# Substitutions in an antibody Fv against a cupin domain

The target is a cupin type-2 domain-containing protein. The site covered by the antibody combines loops rich in acidic residues with strands that carry both hydrophobic and charged side chains.

Target sequence: MSEIKKSVFDARPQDLSDEFFELIAGNDEVKIERIISRGHTSPETGWYDQAQHEWVIVLQGEGEITFADGRIIKLGVGEHINIPAHCKHKVSWTKPDEETVWLAVFYS

Starting Fv: VH: QVQLVQSGAEVKKPGASVKVSCKASGYTFTSFDINWMRQAPGQGLEWMGWIYPETGLTTYADKFQGRVTFTLDTSISTAYMELSRLRSDDTAVYYCARENIAADAFAYWGQGTLVTVSS VL: DVVMTQSPLSLPVTLGQPASISCRSSQSLRRGEYLSLLHWYLQKPGQSPQLLIYLGSKLASGVPDRFSGSGSGTDFTLKISRVEAEDVGVYYCMQNLQEPLTFGQGTKLEIK

Modelled complex:
Amino acid sequence: MSEIKKSVFDARPQDLSDEFFELIAGNDEVKIERIISRGHTSPETGWYDQAQHEWVIVLQGEGEITFADGRIIKLGVGEHINIPAHCKHKVSWTKPDEETVWLAVFYS
Amino acid sequence: QVQLVQSGAEVKKPGASVKVSCKASGYTFTSFDINWMRQAPGQGLEWMGWIYPETGLTTYADKFQGRVTFTLDTSISTAYMELSRLRSDDTAVYYCARENIAADAFAYWGQGTLVTVSS
Amino acid sequence: DVVMTQSPLSLPVTLGQPASISCRSSQSLRRGEYLSLLHWYLQKPGQSPQLLIYLGSKLASGVPDRFSGSGSGTDFTLKISRVEAEDVGVYYCMQNLQEPLTFGQGTKLEIK
């Protein structure tokens, strides 16, 4: 059941052995996802190569995205980037001693 | 409403090539991958790869690498799958499909194209 | 390659009775801690596959709530609480966590 108002900073999982991914909203052409990391990297091997453009912002903590062409982008609170569809990338570092809260919008 | 309409059934001899079309409507053709699958008679589904129409980038499953080519005609919102050096075990129904973004799953399928390879 | 194994391969069911189909993957299908990239399709006789359940447990649009999906990691189950005549066909699980995308062998559901 949806609340009238929710916060991306609330209702976090107790177990963060691996990253937490949560669908906030979406339809046939867009997905909005909350991601919570704590020292995690992803994927375990290889690269993300998703079919959608991704706009992603860090709302708490700090994370690092590495692209297959060697570019490295670190994002702190309020910083964001747009990743084109099929642009290979990975989360190469997230702050280990606190939670990083990301909000990602996948769109086409 | 999203629709994928494929070309009609084909009969081919071993060693020939076949080109199946998939015409898309009801959405922005260049914004979504087109995936190709096949299904031999009485058998399961097998993924062949995808093409991304905005850039033409492709991926082919290893089994088909070197024999399959995906192409496009964006002016008519159409994707093509060409399979060469046909063998009798290439007899199958071939499907194109597109994902639903939130589901991360194939929500839209063409009607299928039967390709029969016989001597 | 991730191998997807379904059981049973043939499932005769009496109308109105429950049905259950198992899918097991050779590797975990988890994306992070709580998501699984496992989907179920139904191919009715003479038709293209249609999406029934996505991400392990979510019903596709228009799918009746007598269908349900459960499981995580490597073991997944599709259930039909009460089989109807229109449920006849072949059920496939599919993973898209890693390429090549792979399907189970299919489970043929028939009314006996």

Every structure and every effect on binding described here is a computational prediction, not a measurement. Antibody residues carry the prefix H: or L: for the heavy or light chain, and target residues have no prefix. Numbering runs sequentially along each chain rather than following an antibody scheme. Each design is built on the running best, initially the starting Fv, and compared with it.

## Design 1: L:R31V

L:Arg31 in CDR-L1 rests against Phe21 and forms a salt bridge with Glu33, while lying near the like charge of Lys31. With valine here, computed binding goes down, and the substitution is dropped.

Valine only grazes Glu19 and Phe21. It is probably too short to replace arginine's packing, and it offers no charge.

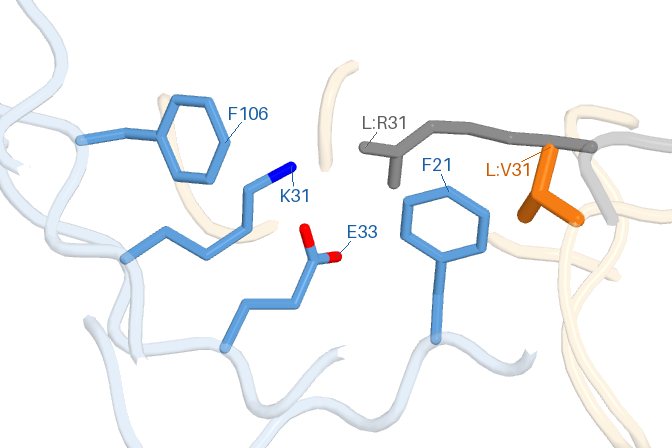
L:R31V, with the old side chain in gray, the new one in orange, and target residues Phe21, Lys31, Glu33 and Phe106 in blue. Each close-up shows one of several predicted models, with close polar atoms joined by dashes; the text follows the consensus of the predictions, so the two can differ.

## Design 2: L:E33N

L:Glu33, also in CDR-L1, contacts Asp18, hydrogen-bonds to its backbone and pairs backbone to backbone with Glu19, but sits near the negative Asp15. Asparagine leaves computed binding about level, so the running best stands.

The amide removes the charge conflict and adds hydrogen bonds to Asp15 and Ser17. These may do little more than replace bonds to water.

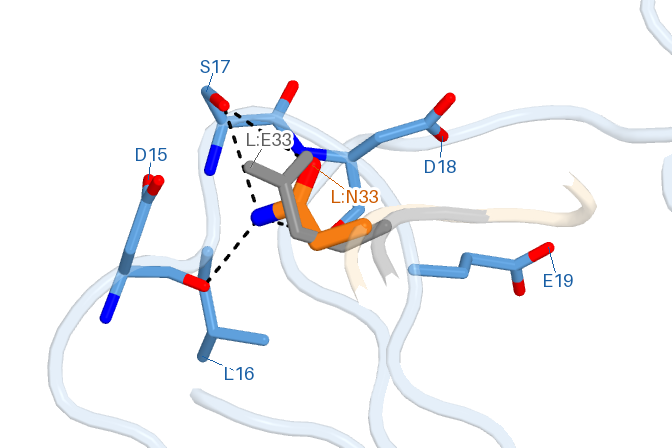
L:E33N beside the target stretch from Asp15 to Glu19.

## Design 3: H:R98M

H:Arg98, at the base of CDR-H3, forms a salt bridge with Asp28. Computed binding goes down sharply with methionine, and arginine stays.

Methionine finds no stable partner on the target, and packing is also lost between H:Phe32 and Glu29 and between H:Tyr108 and Asp28. The charge pair may therefore help seat its neighbours.

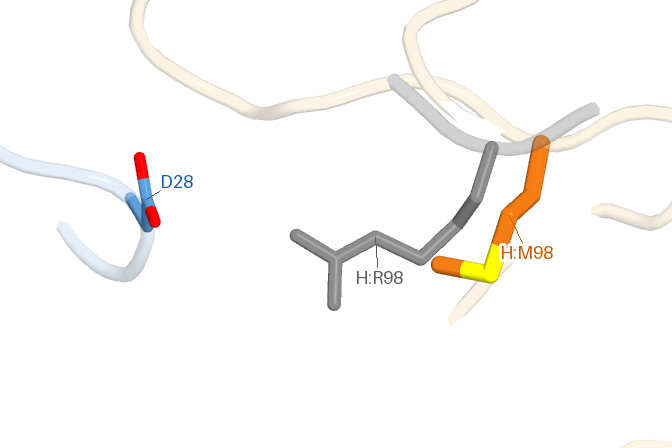
H:R98M with target Asp28.

## Design 4: H:D33V + H:W50T + L:R31E

H:Asp33 in CDR-H1 hydrogen-bonds to His86, H:Trp50 in CDR-H2 lies against the same histidine, and L:Arg31 pairs with Glu33. Replacing all three sends computed binding far down, and none is kept.

The complex cannot be modelled reliably, so the new contacts are unknown. Poorer enclosure of His86 and repulsion from Glu33 are both plausible, but cannot be separated.

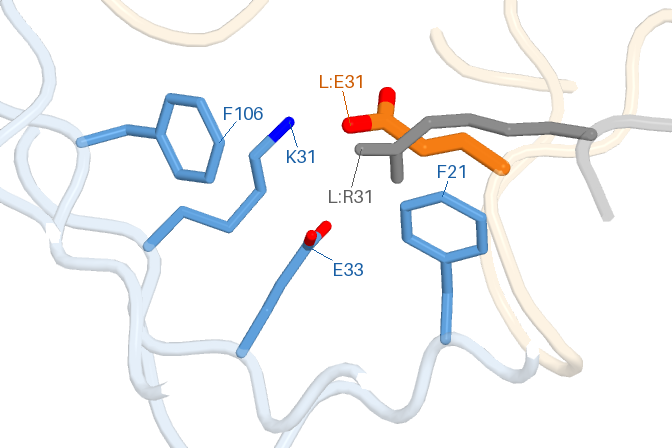
L:R31E with target Phe21, Lys31, Glu33 and Phe106.

## Design 5: H:L57Q

H:Leu57 in CDR-H2 also leans on His86. Computed binding hardly moves with glutamine, and leucine is retained.

Glutamine only brushes Ala85 and His86, which suggests that the leucine contact contributes little.

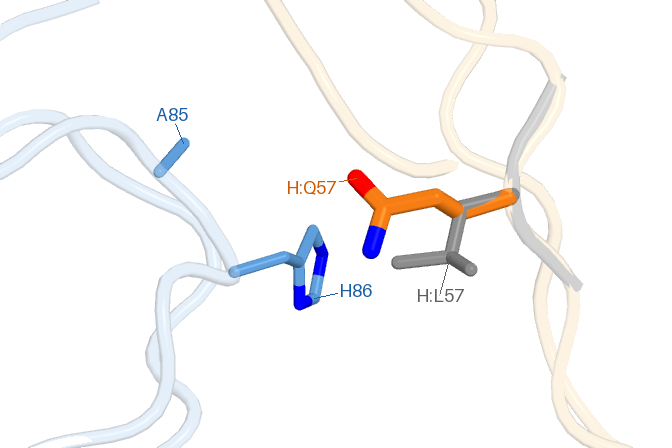
H:L57Q with target Ala85 and His86.

## Design 6: H:N100T

H:Asn100 in CDR-H3 sits against Asp28 and hydrogen-bonds to it. Threonine brings computed binding down and is discarded.

The packing survives, but the hydrogen bond goes, as does one from L:Tyr34 to the Asp15 backbone. Threonine's hydroxyl may not reach as far as the amide, and contacts gained elsewhere do not appear to compensate.

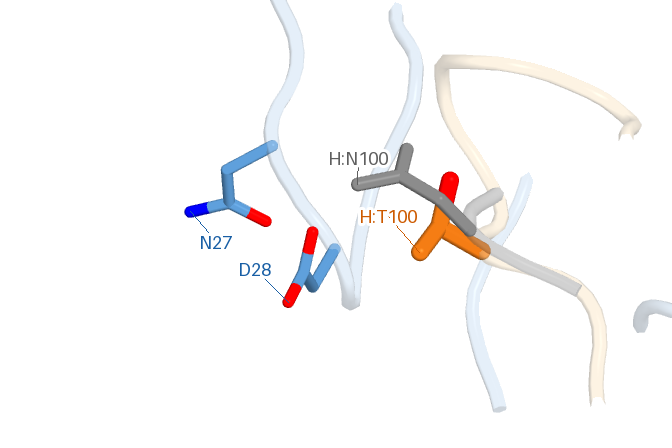
H:N100T with target Asn27 and Asp28.

## Design 7: H:D33W

H:Asp33 both touches His86 and hydrogen-bonds to it. When it becomes tryptophan, computed binding goes down steeply, so aspartate remains.

The indole contacts Ala51 and His86 without the hydrogen bond, and H:Leu57 loses touch with His86. A small polar partner seems to suit this histidine better than a bulky ring at this position.

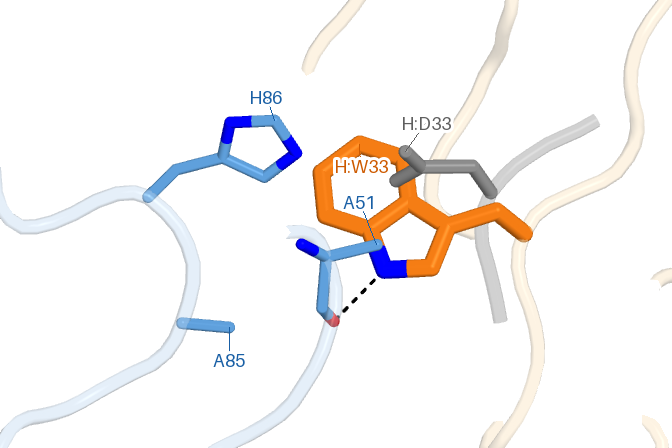
H:D33W with target Ala51, Ala85 and His86.

## Design 8: L:E33L

Leucine replaces L:Glu33, which lies against Asp18 and close to the like charge of Asp15. Computed binding goes up, and this design becomes the running best.

Leucine keeps the backbone bond to Glu19 and nestles among Pro13, Asp15, Leu16, Asp18, Glu19 and Phe20, while L:Tyr34 gives up its contacts with Pro13 and Asp15. Asparagine also removed the charge, without benefit, so nonpolar packing is the likelier cause. A salt bridge appears between L:Arg30 and Asp18, but it also arose in designs that fared worse.

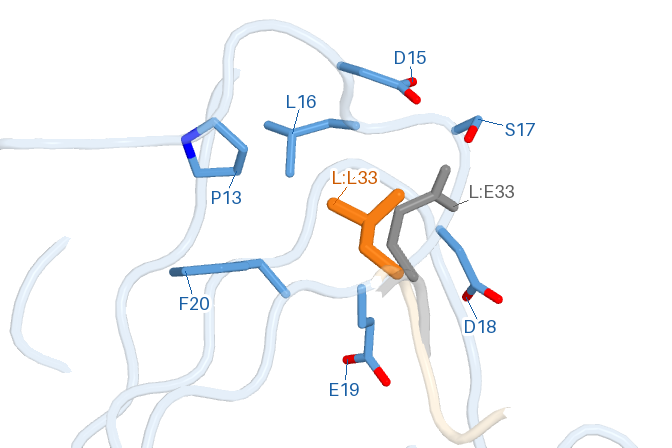
L:E33L with target Pro13 and Asp15 through Phe20.

## Design 9: L:K58F

L:Lys58 in CDR-L2 has no lasting contact with the target. With phenylalanine, computed binding is essentially unchanged, and the substitution is not carried forward.

The ring does not engage the target either, probably because it is too distant. A new hydrogen bond from H:Glu99 to Gln52 brings no evident gain.

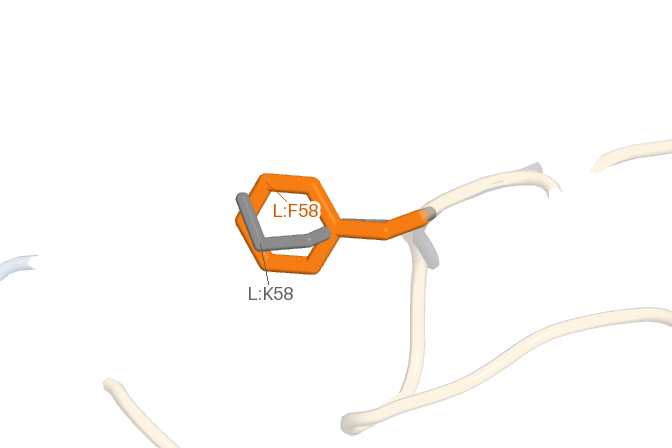
L:K58F, with no target residue close enough to draw.

## Design 10: L:R31K

L:Arg31, which contacts Phe21 and pairs with Glu33, becomes lysine. Computed binding holds about steady, and the running best keeps arginine.

Lysine loses the salt bridge but lies against Phe21 and Tyr48. Taken with the valine result, this suggests that a long, positive side chain reaching Phe21 matters more than that particular bridge.

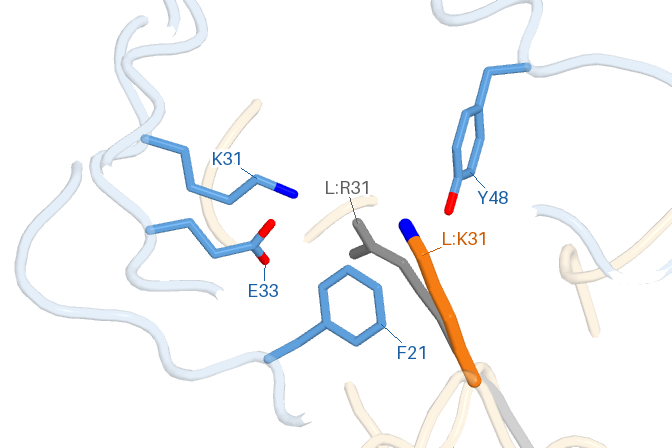
L:R31K with target Phe21, Lys31, Glu33 and Tyr48.

## Design 11: H:E99Y + L:R31K + L:G32M

H:Glu99 lightly touches Asp28, Ala51 and Gln52, L:Arg31 engages Phe21 and Glu33, and L:Gly32 skims Asp18, Glu19 and Phe21. Together the substitutions drive computed binding far down, and they are set aside.

H:Tyr99 only grazes Asp28. L:Met32 now contacts Phe21, L:Lys31 is left near the target's Lys31, and L:Leu33 loses Pro13, Leu16 and Asp18. Since lysine alone was tolerated, losing the glycine may distort CDR-L1, though the tyrosine or the combination could be responsible.

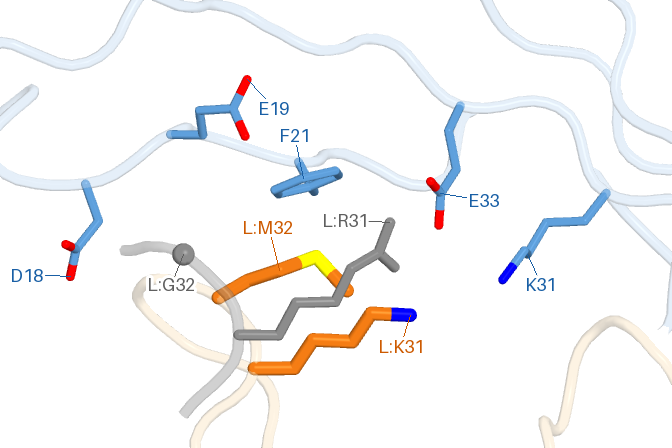
L:R31K + L:G32M with target Asp18, Glu19, Phe21, Lys31 and Glu33.

## Design 12: H:I101V

H:Ile101 in CDR-H3 makes a backbone-to-backbone hydrogen bond with Asp28 and fits against Asp28, Glu29, Val30 and Gln52. With valine, computed binding goes up, giving a new running best.

Valine has the same partners, so the contacts do not explain the gain. The smaller side chain may simply fit more easily.

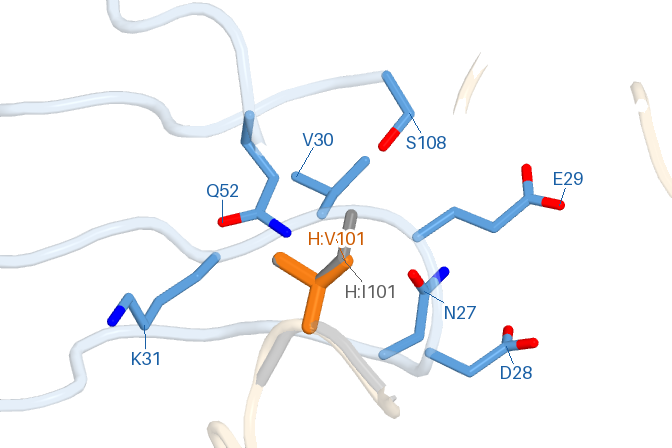
H:I101V with target Asn27 through Lys31, Gln52 and Ser108.

## Design 13: H:R98H + H:V101I + L:L33F

In the running best, H:Arg98 holds both the side chain and backbone of Asp28, H:Val101 lies along Asp28 to Val30, and L:Leu33 fills the loop between Pro13 and Phe20. Computed binding goes down by a wide margin, and the running best is unchanged.

Histidine loses Asp28, isoleucine adds a contact with Lys31, and phenylalanine packs only against Asp15. The losses at H:98 and L:33 probably outweigh the gains, which include a salt bridge from H:Asp104 to Lys31, but no single cause is isolated.

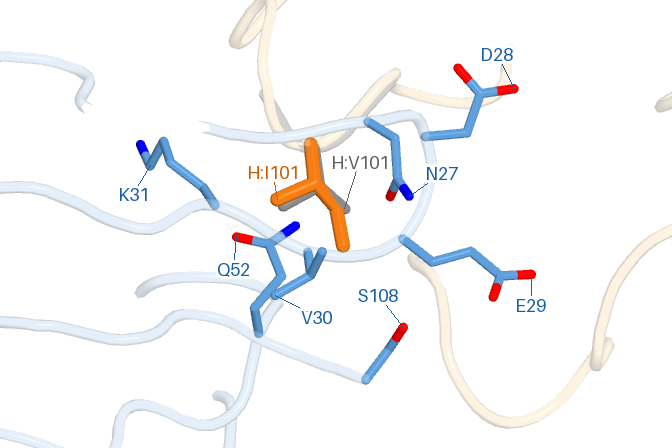
H:V101I with target Asn27 through Lys31, Gln52 and Ser108.

## Design 14: H:A103M + H:D104E + L:L35I

H:Ala103 and H:Asp104 in CDR-H3 make no persistent target contact, while L:Leu35 in CDR-L1 rests on Phe21. Computed binding goes up, and all three substitutions join the running best.

H:Glu104 lies against Lys31 and forms a salt bridge with it, despite approaching Glu33. H:Met103 stays clear of the target, and L:Ile35 only brushes Phe21. Glutamate's extra reach is a plausible explanation, although it is not tested alone.

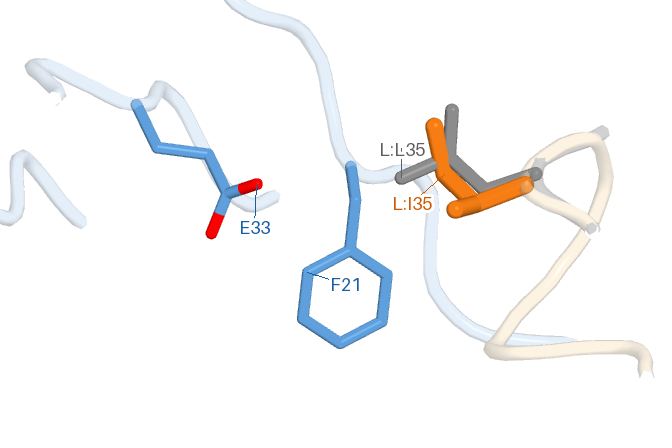
L:L35I with target Phe21 and Glu33.

## Design 15: H:V101I

H:Val101 now touches Lys31 as well as Asp28, Glu29, Val30 and Gln52. Restoring isoleucine takes computed binding down, so valine stays.

Isoleucine keeps the backbone bond but loses Lys31. It did reach Lys31 in design 13, so a subtle difference in fit may explain the preference better than that one contact.

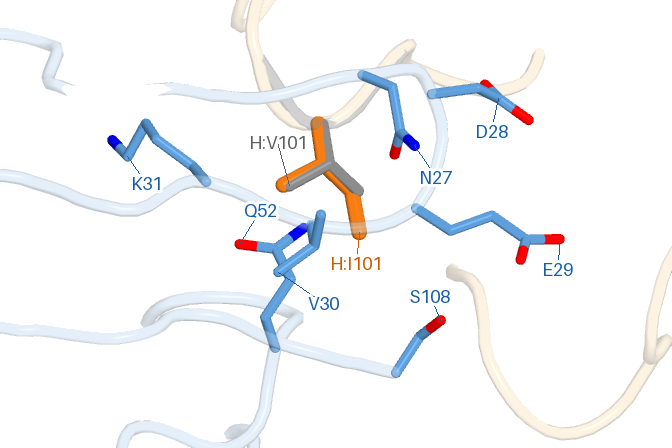
H:V101I beside target Asn27 through Lys31, Gln52 and Ser108.

## Design 16: H:W50Y + H:R98K + L:L33D

H:Trp50 flanks His86, H:Arg98 grips Asp28, and L:Leu33 sits in the loop from Pro13 to Phe20. With all three replaced, computed binding goes down heavily, and the design is dropped.

Tyrosine keeps the His86 contact and adds a hydrogen bond, but lysine scarcely reaches Asp28. Aspartate gains hydrogen bonds, yet gives up most of leucine's packing and places a negative charge beside Asp15 and Asp18. The latter two substitutions are the likelier causes, in unknown shares.

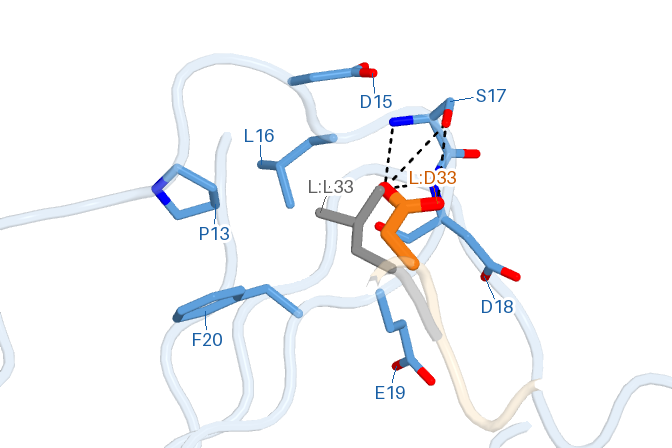
L:L33D with target Pro13 and Asp15 through Phe20.

## The final design

Design 14 is the best overall, carrying H:I101V + H:A103M + H:D104E + L:E33L + L:L35I. Its computed binding is far above that of the starting Fv, and its interface is modelled with confidence.

Final Fv: VH: QVQLVQSGAEVKKPGASVKVSCKASGYTFTSFDINWMRQAPGQGLEWMGWIYPETGLTTYADKFQGRVTFTLDTSISTAYMELSRLRSDDTAVYYCARENVAMEAFAYWGQGTLVTVSS VL: DVVMTQSPLSLPVTLGQPASISCRSSQSLRRGLYISLLHWYLQKPGQSPQLLIYLGSKLASGVPDRFSGSGSGTDFTLKISRVEAEDVGVYYCMQNLQEPLTFGQGTKLEIK

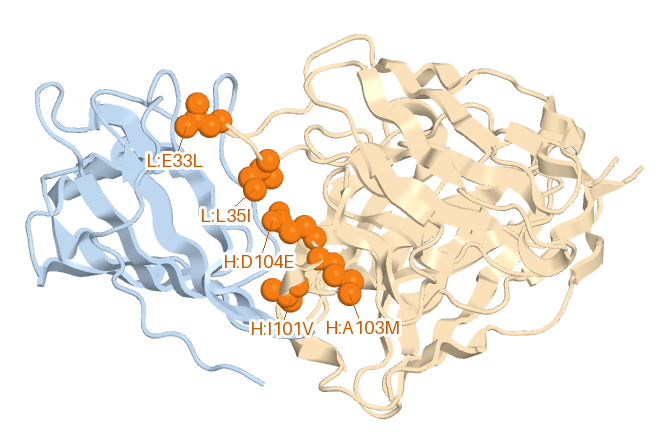
The whole final complex, with the target in pale blue, the binder in pale orange, and side chains that differ from the start as orange spheres.

## What this target wants from a binder

The predictions favor a grip on three patches. Around Asp28, they favor arginine at H:98, asparagine over threonine at H:100 (although its hydrogen bond is absent from the final model), and valine over isoleucine at H:101. H:Tyr108 and the backbones of H:Val101 and H:Ala102 supply hydrogen bonds here. Glutamate at H:104 reaches nearby Lys31, with support only from a combined substitution.

Along Pro13 to Phe21, they favor leucine at L:33, since this acidic stretch also offers nonpolar surface, and a long, positive side chain at L:31. At His86, they favor the small, hydrogen-bonding H:Asp33, with H:Trp50 and H:Tyr52 providing aromatic packing. H:57 and L:58 each tolerate the substitution tried.

The predictions argue against removing the arginine that pairs with Asp28, crowding His86 from H:33, or cutting L:31 down to a short side chain. With less certainty, because the evidence comes from combinations, they also discourage replacing L:Gly32 or introducing acidic side chains where CDR-L1 faces the target's own carboxylates.